# Computed optimization of a nanobody against the DksA C4-type domain-containing protein

The target is the DksA C4-type domain-containing protein.

Target sequence: MGKDRLFQRLNIAERDQGFEYYVDELLEEECLEGGAVIGIAKQIVSKGVPSLSELQLRTFINHGIWEHYYLEECGRCGEEIPWSEMRFALEHGNCSYCQHKIDKDE

Starting nanobody sequence: EVQLVESGGGLVQPGGSLRLSCVGSGRDVNKLIMGWYRQAPGQEPEFLARILGKKGTTYADSVKGRFTISRDLAKSTVYLQMDYLKPEDTAVYYCNAFLVRVGERAWGQGTQVTVSS

Co-folded model of the target and the binder:
């Protein structure tokens, strides 16, 4: 379920600039720990996920982002969180649209 | 299991400064999104600042430029530096952590800040 779905979301043939930008934010904000995780993150930013081995991608998921830096779905509407909203969703549990509705008491 | 303990509150004159500390314990505490809130009597809690990682800071407009959130990962401690304090900053200040995998917040016990002549 969760980690395997994230693997399938990321293990695609094309680069995902939204994800690369999010990983770059994690690097810039010093959210990631460990030489392997940081090295993989830098490779994602410079060359994209397609440049990783399966083991590298699983390492990054398991030890980099799964526990604290990934939310799959909005807590209110259930839609997949786009990478561009990941920071917002991690702070609120919801996407920006649903959080706006909650703040307006709707 | 995450536990948070605030300290550093006290009585200070208007224009003064205080630094609050929030010591965290528990698995992966240094990876958590950490925040500061305050609550004055009879009011709803007010968000002040949040930090992701070491440098990913967000501030409420009401305190931007006066308050600074920071983090010392070696001590598992998050700080709130409060400068140019005003009587309206008087409140109980709480730190918290957002636990993404369960969708809940862990809160400290709070520390009182009183700004008065």
């Amino acid at each position: 379920m969760g980690k395997d779905r994230l693997f399938q979301r990321l293990n695609i043939a094309e680069r995902d600039q939204g994800f690369e930008y999010y990983v770059d934010e994690l690097l810039e904000e010093e959210c990631l720990e460990g030489g392997a995780v940081i090295g993989i993150a830098k490779q994602i930013v410079s060359k994209g996920v397609p440049s990783l081995s399966e083991l590298q991608l699983r390492t990054f998921i398991n030890h980099g982002i799964w526990e604290h830096y990934y939310l799959e779905e909005c807590g209110r509407c259930g839609e997949e969180i786009p990478w561009s909203e990941m920071r917002f969703a991690l702070e609120h549990g919801n996407c920006s649209y649903c959080q706006h509705k909650i703040d307006k008491d709707e | 299991e995450v536990q948070l303990v605030e300290s550093g509150g006290g009585l200070v004159q208007p224009g003064g400064s205080l630094r609050l500390s929030c010591v965290g314990s528990g698995r992966d505490v240094n990876k958590l999104i950490m925040g500061w809130y305050r609550q004055a009597p009879g009011q709803e809690p007010e968000f002040l600042a949040r930090i992701l990682g070491k440098k990913g800071t967000t501030y409420a407009d009401s305190v931007k430029g006066r308050f600074t959130i920071s983090r010392d990962l070696a001590k598992s401690t998050v700080y709130l530096q409060m400068d140019y304090l005003k009587p309206e900053d008087t409140a109980v200040y709480y730190c918290n952590a957002f636990l993404v995998r369960v969708g809940e917040r862990a809160w400290g016990q709070g520390t009182q800040v009183t700004v008065s002549s």

Residue numbers run sequentially along each chain shown. Structures and binding outcomes alike are model outputs in this document; none was measured.

## I33M/R101K

The first design took the starting nanobody as its template and carried two substitutions. In CDR1, I33 packed on target residues L90 and E91. In CDR3, R101 packed on target W66 and E67. The model suggested that I33M/R101K left affinity for the target higher than before, by a clear margin, and the pair was carried forward. M33 kept both contacts and added R87, while K101 kept its packing and gained side-chain hydrogen bonds to the backbone of W66 and Y70. Methionine's longer, flexible side chain may explain the wider contact at position 33, but the two substitutions were not separated.

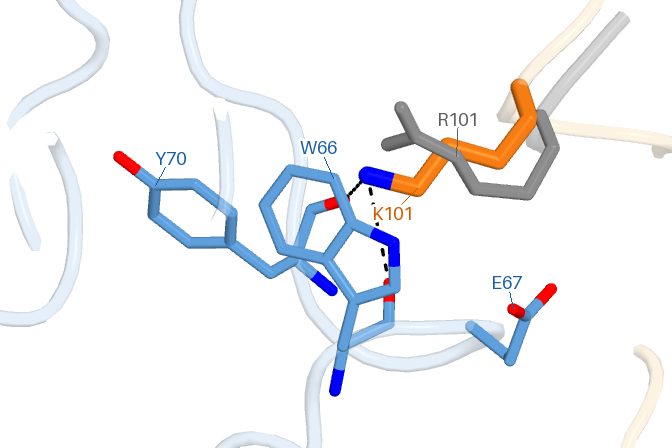
Close-up of R101K with target residues W66, E67 and Y70; the old side chain is gray, the new one orange and the target's residues blue. Dashes in these pictures mark polar contacts in a single prediction; only those that persist from model to model count as bonds in the text.

## K55N/G56S/L99N

Three substitutions were then made together on the new template. In CDR2, the backbone of K55 hydrogen-bonded to the backbone of target E29, and its side chain packed on E29 and E30 and formed a salt bridge with E30. The backbone of neighboring G56 hydrogen-bonded to target R87. L99, in CDR3, had no steady target contact. A computed result, and a large one: K55N/G56S/L99N in the binder weakened binding to the target. The template was retained. The model did not settle on a reliable placement for the variant, so its contacts cannot be read. Loss of the lysine's charge opposite E30 is one possible contributor, though no single substitution can be blamed.

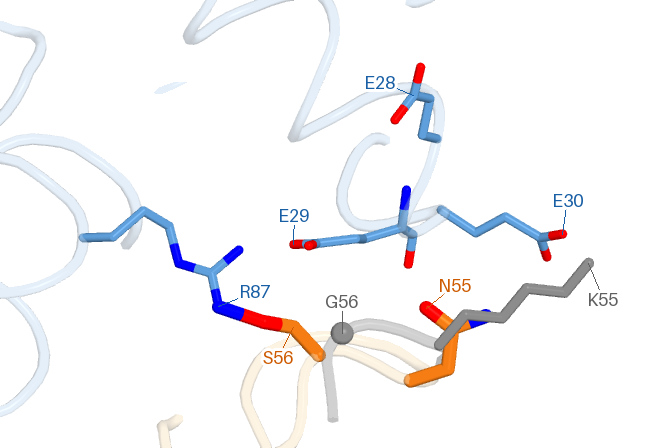
Close-up of K55N and G56S with target residues E28, E29, E30 and R87.

## G56S

This design tested the middle substitution of that trio alone. In the template, G56 offered only its backbone to the target, through the hydrogen bond to R87. My guess, from the prediction, is that G56S weakened binding strongly; the template was unchanged. Again no dependable placement emerged. Serine is larger than glycine and may have fitted poorly in this version of the binder, but the contacts do not establish that.

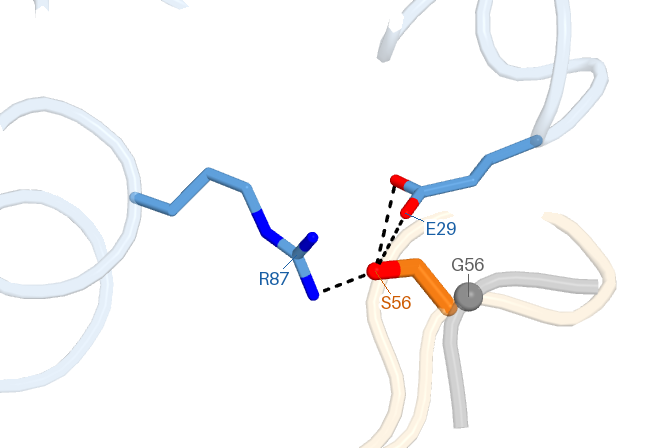
Close-up of G56S with target residues E29 and R87.

## K101M

K101 packed on target W66 and E67, and its side chain hydrogen-bonded to the backbone of W66 and Y70. K101M was predicted to weaken binding to the target by a wide margin, and it was not kept. M101 still packed on W66 and E67, but both hydrogen bonds were gone. Methionine has similar reach but no charge and no hydrogen to donate, so the loss of those polar contacts is the likely reason. Elsewhere, binder D28 now sat close to target E67, a pairing of like charges.

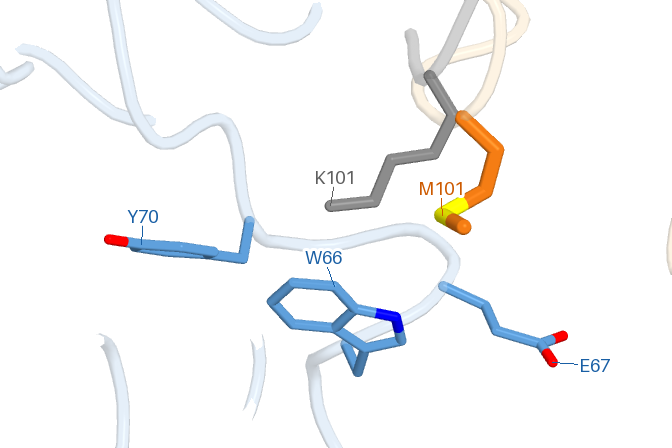
Close-up of K101M with target residues W66, E67 and Y70.

## R105S

Near the end of CDR3, the side chain of R105 hydrogen-bonded to the backbone of target E91. After R105S, the predicted affinity for the target was higher, a plain improvement, and the substitution entered the template. S105 made no steady target contact. In CDR2, however, T58 gained a hydrogen bond to E91, which may have compensated for the one that was lost. The arginine's contact therefore appeared dispensable, although the contacts alone do not fully explain a gain.

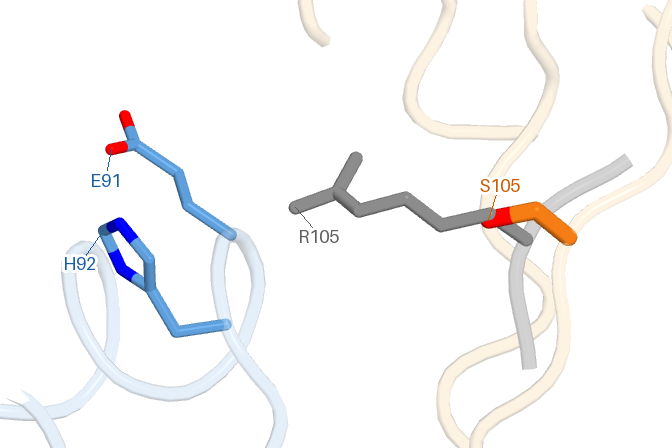
Close-up of R105S with target residues E91 and H92.

## K55N/G56S/L99N with S105 in the template

The earlier trio was repeated, this time with serine rather than arginine at position 105. The old residues played the same parts: K55 bridged to target E30 and held E29, G56 used its backbone to reach R87, and L99 had no steady contact. With K55N/G56S/L99N, the overall complex seemed more tightly bound in the prediction, a plain gain, and all three substitutions were carried forward.

N55 kept a backbone hydrogen bond to E29 but lost the salt bridge. S56 hydrogen-bonded to R87 through both backbone and side chain, and its backbone also reached E29. The side chain of N99 hydrogen-bonded to H68 and to the backbone of E67. These added polar contacts plausibly outweighed the lost charge pair and some lost packing by L52 and F98. The only difference from the failed attempt was residue 105, so the trio's predicted effect depended on its surroundings; the contacts do not show how.

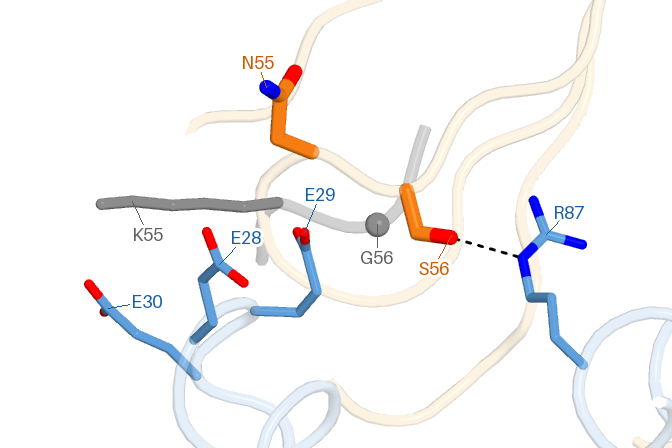
Close-up of K55N and G56S with target residues E28, E29, E30 and R87.

## K101R/V102T

In the updated template, K101 packed on target W66 and L71 and kept its side-chain hydrogen bonds to the backbone of W66 and Y70. The adjacent V102 had no steady target contact. The model suggested that K101R/V102T left affinity for the target much lower than before, and the template stood. No trustworthy placement was obtained. Arginine preserves the positive charge at 101, so charge loss cannot be the cause; which of the two substitutions did the damage remained open.

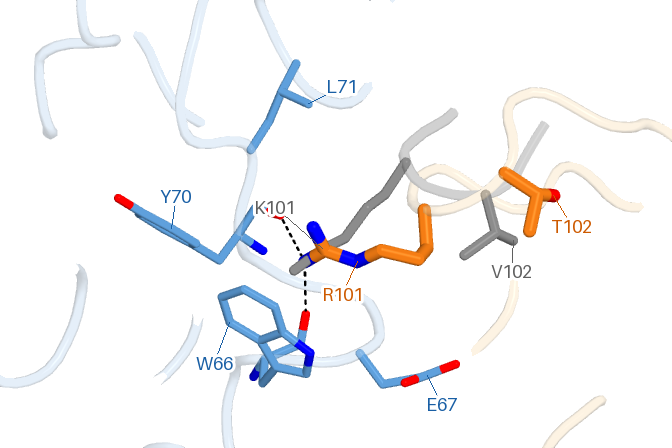
Close-up of K101R and V102T with target residues W66, E67, Y70 and L71.

## K31T/T58D/K101I

This design altered all three complementarity-determining loops. K31 packed on target E33, H68 and Y69, with a backbone hydrogen bond to Y69. T58 hydrogen-bonded to R87 and E91 and packed on E91. K101 held W66, Y70 and L71 as before. Predicted effect, again large: K31T/T58D/K101I in the binder weakened binding to the target. The template was retained, and the variant had no reliable placement. T58D would put a negative charge near E91, and the other two substitutions each remove a positive one, so poorer charge matching with an acidic surface is a reasonable inference. The individual shares are unknown.

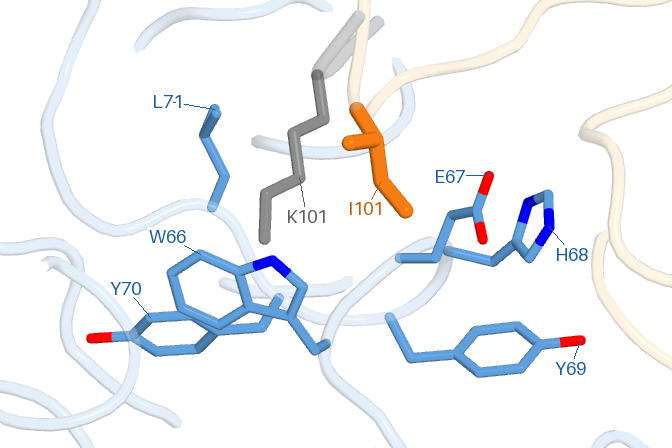
Close-up of K101I, laid onto the earlier design's pose, with target residues W66, E67, H68, Y69, Y70 and L71.

## S56F/N99S

Two recently introduced residues were replaced here. S56 hydrogen-bonded to target E29 and R87 and packed on E29, while N99 hydrogen-bonded to H68 and to the backbone of E67. My guess, based on the computed outcome, is that S56F/N99S weakened binding severely; neither substitution was kept. The variant's placement was unreliable. Phenylalanine is bulky and cannot replace serine's side-chain hydrogen bond, which may have contributed, but the effect of N99S was not isolated.

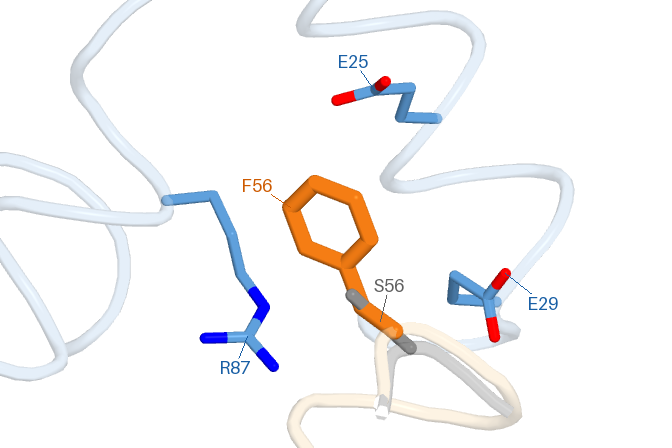
Close-up of S56F, laid onto the earlier design's pose, with target residues E25, E29 and R87.

## V102S

V102 was now changed by itself. It had no steady contact with the target. V102S was predicted to weaken binding to the target by a large amount, and the template did not change. S102 made no steady contact either, but changes appeared in CDR2: K54 no longer packed on E29, and N55 lost its backbone hydrogen bond to that residue. Valine is hydrophobic and serine polar, so V102 may support the binder's own shape rather than touch the target. That reading also fits the poor result when V102T was paired with K101R.

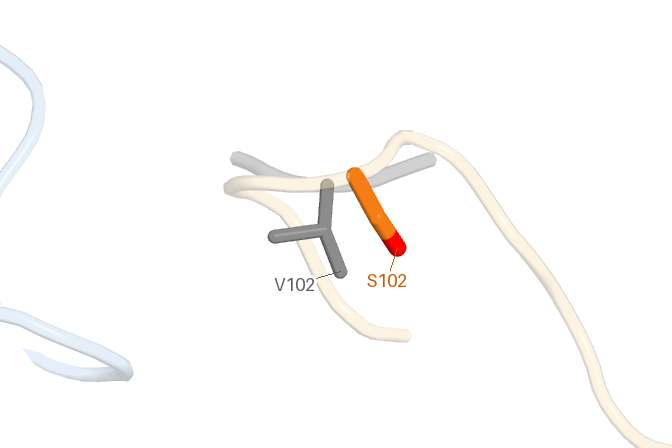
Close-up of V102S; no target residue is close enough to be drawn.

## M33Y

M33 packed on target R87, L90 and E91. After M33Y, the predicted affinity for the target was far lower, and methionine was kept. The model gave no dependable placement for Y33. Tyrosine is bulkier and more rigid than either isoleucine or methionine, the two residues that position 33 had already accommodated, so a poor fit against this patch is the likely explanation.

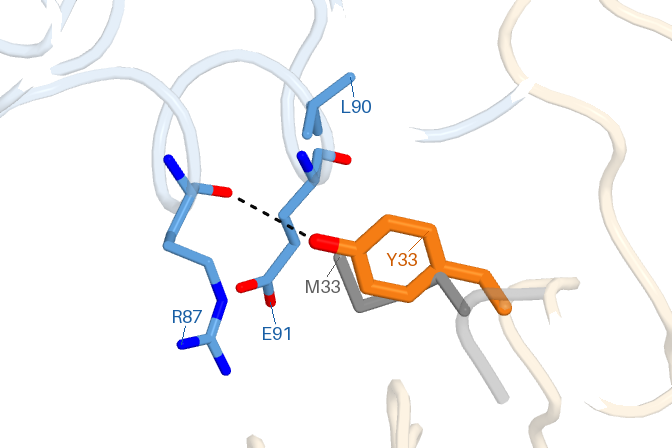
Close-up of M33Y with target residues R87, L90 and E91.

## L52Y

L52, in CDR2, packed on target Y69 and R87. With L52Y, the overall complex seemed much more loosely bound in the prediction, and the template was retained. Y52 kept both packing contacts and even gained a hydrogen bond to target Y22. Yet K31 lost its backbone hydrogen bond to Y69, and S56 lost its backbone hydrogen bond to R87. The larger side chain may have disturbed these neighbors, at a cost greater than one new bond could repay.

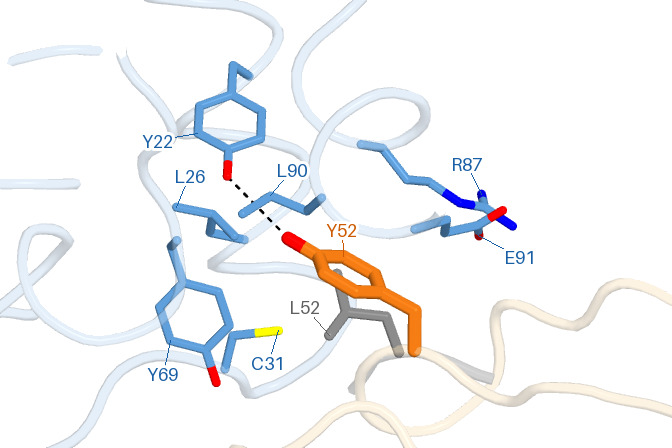
Close-up of L52Y with target residues Y22, L26, C31, Y69, R87, L90 and E91.

## K101Y

K101 still packed on target W66 and L71 and hydrogen-bonded through its side chain to the backbone of W66 and Y70. The model suggested that K101Y left affinity for the target far lower than before, so lysine stayed. No reliable placement was found for the tyrosine. An aromatic ring might seem suited to a site containing W66 and Y70, but tyrosine lacks lysine's positive charge and flexible reach. As with K101M, that loss is the probable reason.

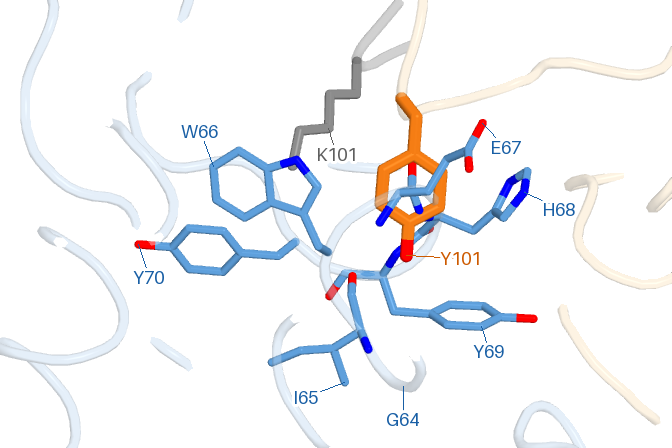
Close-up of K101Y, laid onto the earlier design's pose, with target residues G64, I65, W66, E67, H68, Y69 and Y70.

## E104F

E104, in CDR3, had no steady target contact. Predicted effect, plain in size: E104F in the binder strengthened binding to the target. The substitution was carried forward. F104 did not touch the target steadily either; the only recorded gain was packing of S56 on R87. Removing a negative charge from a binder that faces many target glutamates may have helped, but the contacts do not explain the improvement directly.

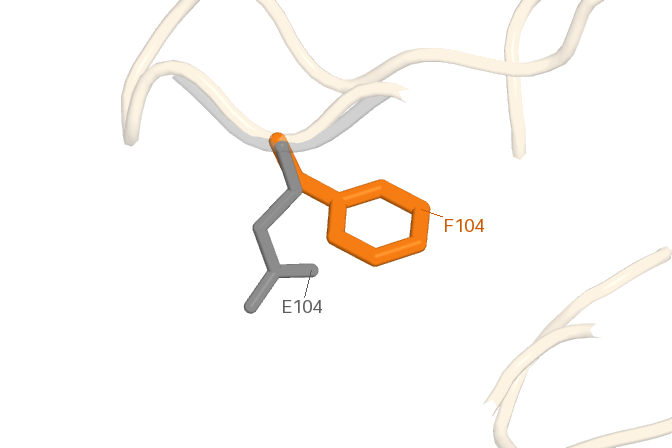
Close-up of E104F; no target residue is close enough to be drawn.

## K31A/L32Y/R50E

K31 packed on target E33, H68 and Y69 and made its backbone hydrogen bond to Y69. L32 had only marginal contact with H68. R50, in CDR2, packed on E91 and formed a salt bridge with it. My guess, following the prediction, is that K31A/L32Y/R50E weakened binding greatly; the template was unchanged. The model could not place the variant reliably. R50E would set glutamate against glutamate where a salt bridge had been, a likely source of repulsion, though the three effects were not separated.

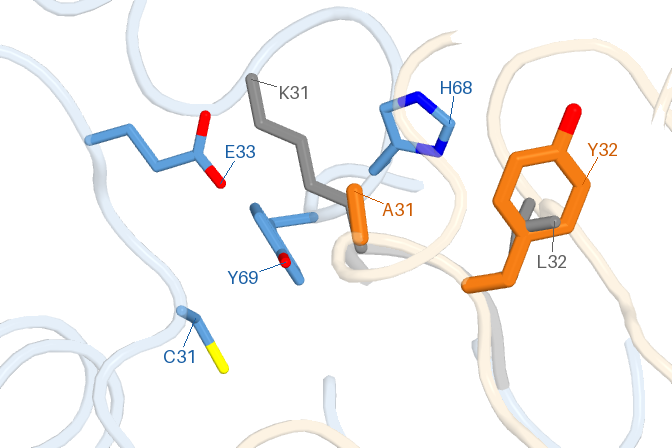
Close-up of K31A and L32Y, laid onto the earlier design's pose, with target residues C31, E33, H68 and Y69.

## N30Y

N30, in CDR1, made only slight contact with target E33. N30Y was predicted to weaken binding to the target, a plain rather than drastic loss, and it was not retained. Y30 packed on E33 and hydrogen-bonded to it. In exchange, D28 lost its hydrogen bond and packing with H68, and K31 no longer packed on E33. The bulky tyrosine may have gained its own contacts at its neighbors' expense.

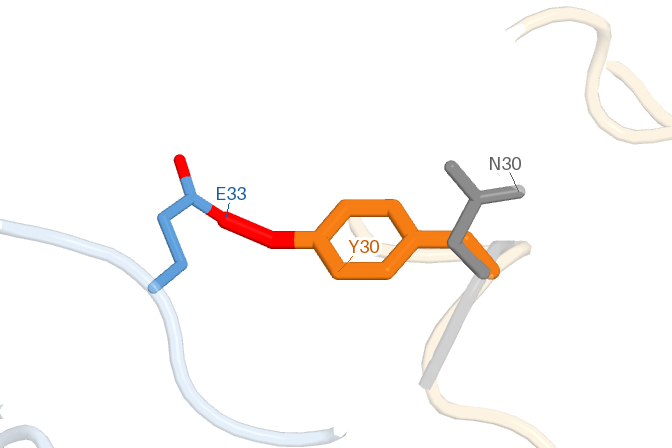
Close-up of N30Y with target residue E33.

## L52I

L52 again packed on target Y69 and R87. After L52I, the predicted affinity for the target was far lower, and leucine was kept. I52 packed only on R87. M33 and S56 also lost their packing on R87, and T58 lost its hydrogen bond to E91. Isoleucine is as hydrophobic as leucine but differently shaped, which suggests that shape matters here as well as greasiness.

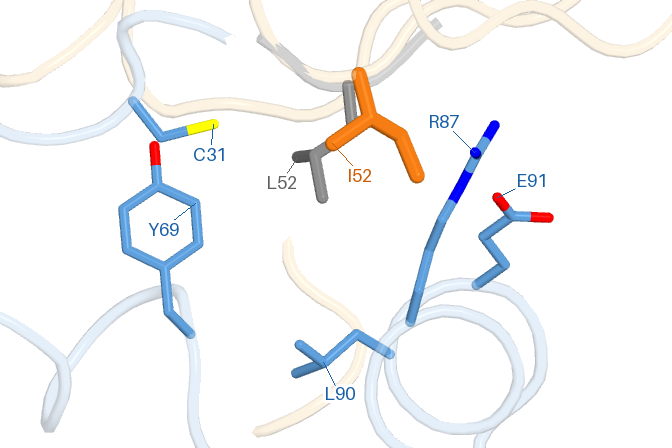
Close-up of L52I with target residues C31, Y69, R87, L90 and E91.

## F98S

F98, at the start of the CDR3 contact region, packed on target E91. With F98S, the overall complex seemed about as tightly bound in the prediction, and the template was kept. S98 made no steady target contact. The phenylalanine's packing therefore seemed to contribute little, perhaps because a hydrophobic ring gains little from a charged glutamate.

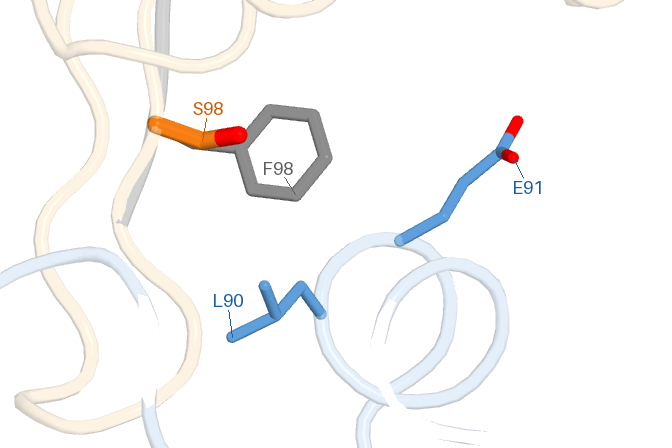
Close-up of F98S with target residues L90 and E91.

## Final design

The best design overall was the template that emerged from E104F. It combined I33M, K55N, G56S, L99N, R101K, E104F and R105S, and its predicted binding was far better than that of the starting nanobody.

Final nanobody sequence: EVQLVESGGGLVQPGGSLRLSCVGSGRDVNKLMMGWYRQAPGQEPEFLARILGKNSTTYADSVKGRFTISRDLAKSTVYLQMDYLKPEDTAVYYCNAFNVKVGFSAWGQGTQVTVSS

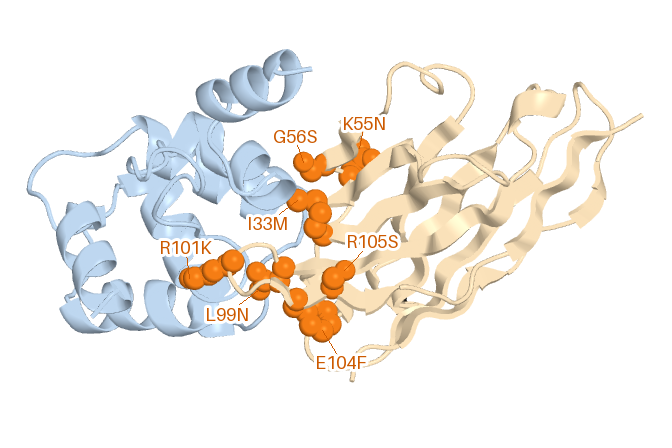
The whole final complex, with the target pale blue, the binder pale orange and the side chains that differ from the start shown as orange spheres.

## What this target favors in a binder

The predictions favor a binder that meets the target's glutamates with positive charge and polar groups while fitting a few hydrophobic side chains closely. Position 101 is the clearest case. Lysine there packs on W66 and L71 and hydrogen-bonds to the backbone of W66 and Y70; methionine and tyrosine were each far worse alone. Arginine was present at the start, but its merit relative to lysine was never isolated.

Position 52 favors leucine, since both tyrosine and isoleucine cost much predicted affinity. Position 33 favors a flexible hydrophobic residue such as methionine against R87, L90 and E91, and disfavors tyrosine. V102 is best left hydrophobic even though it does not touch the target.

In CDR2, S56 and N55 offer hydrogen bonds to E29 and R87, and N99 in CDR3 does the same for E67 and H68. These three were favorable only as a group and only after R105S, so they should be treated as a context-dependent set. R50 and K31 appear valuable for their contacts with E91 and with E33, H68 and Y69, but were tested only in combinations.

The predictions advise against adding negative charge near E91, or a bulky residue at position 30 that displaces D28 and K31. Positions 98, 104 and 105 tolerate change, and improvements at the last two show that a residue need not touch the target to affect predicted binding.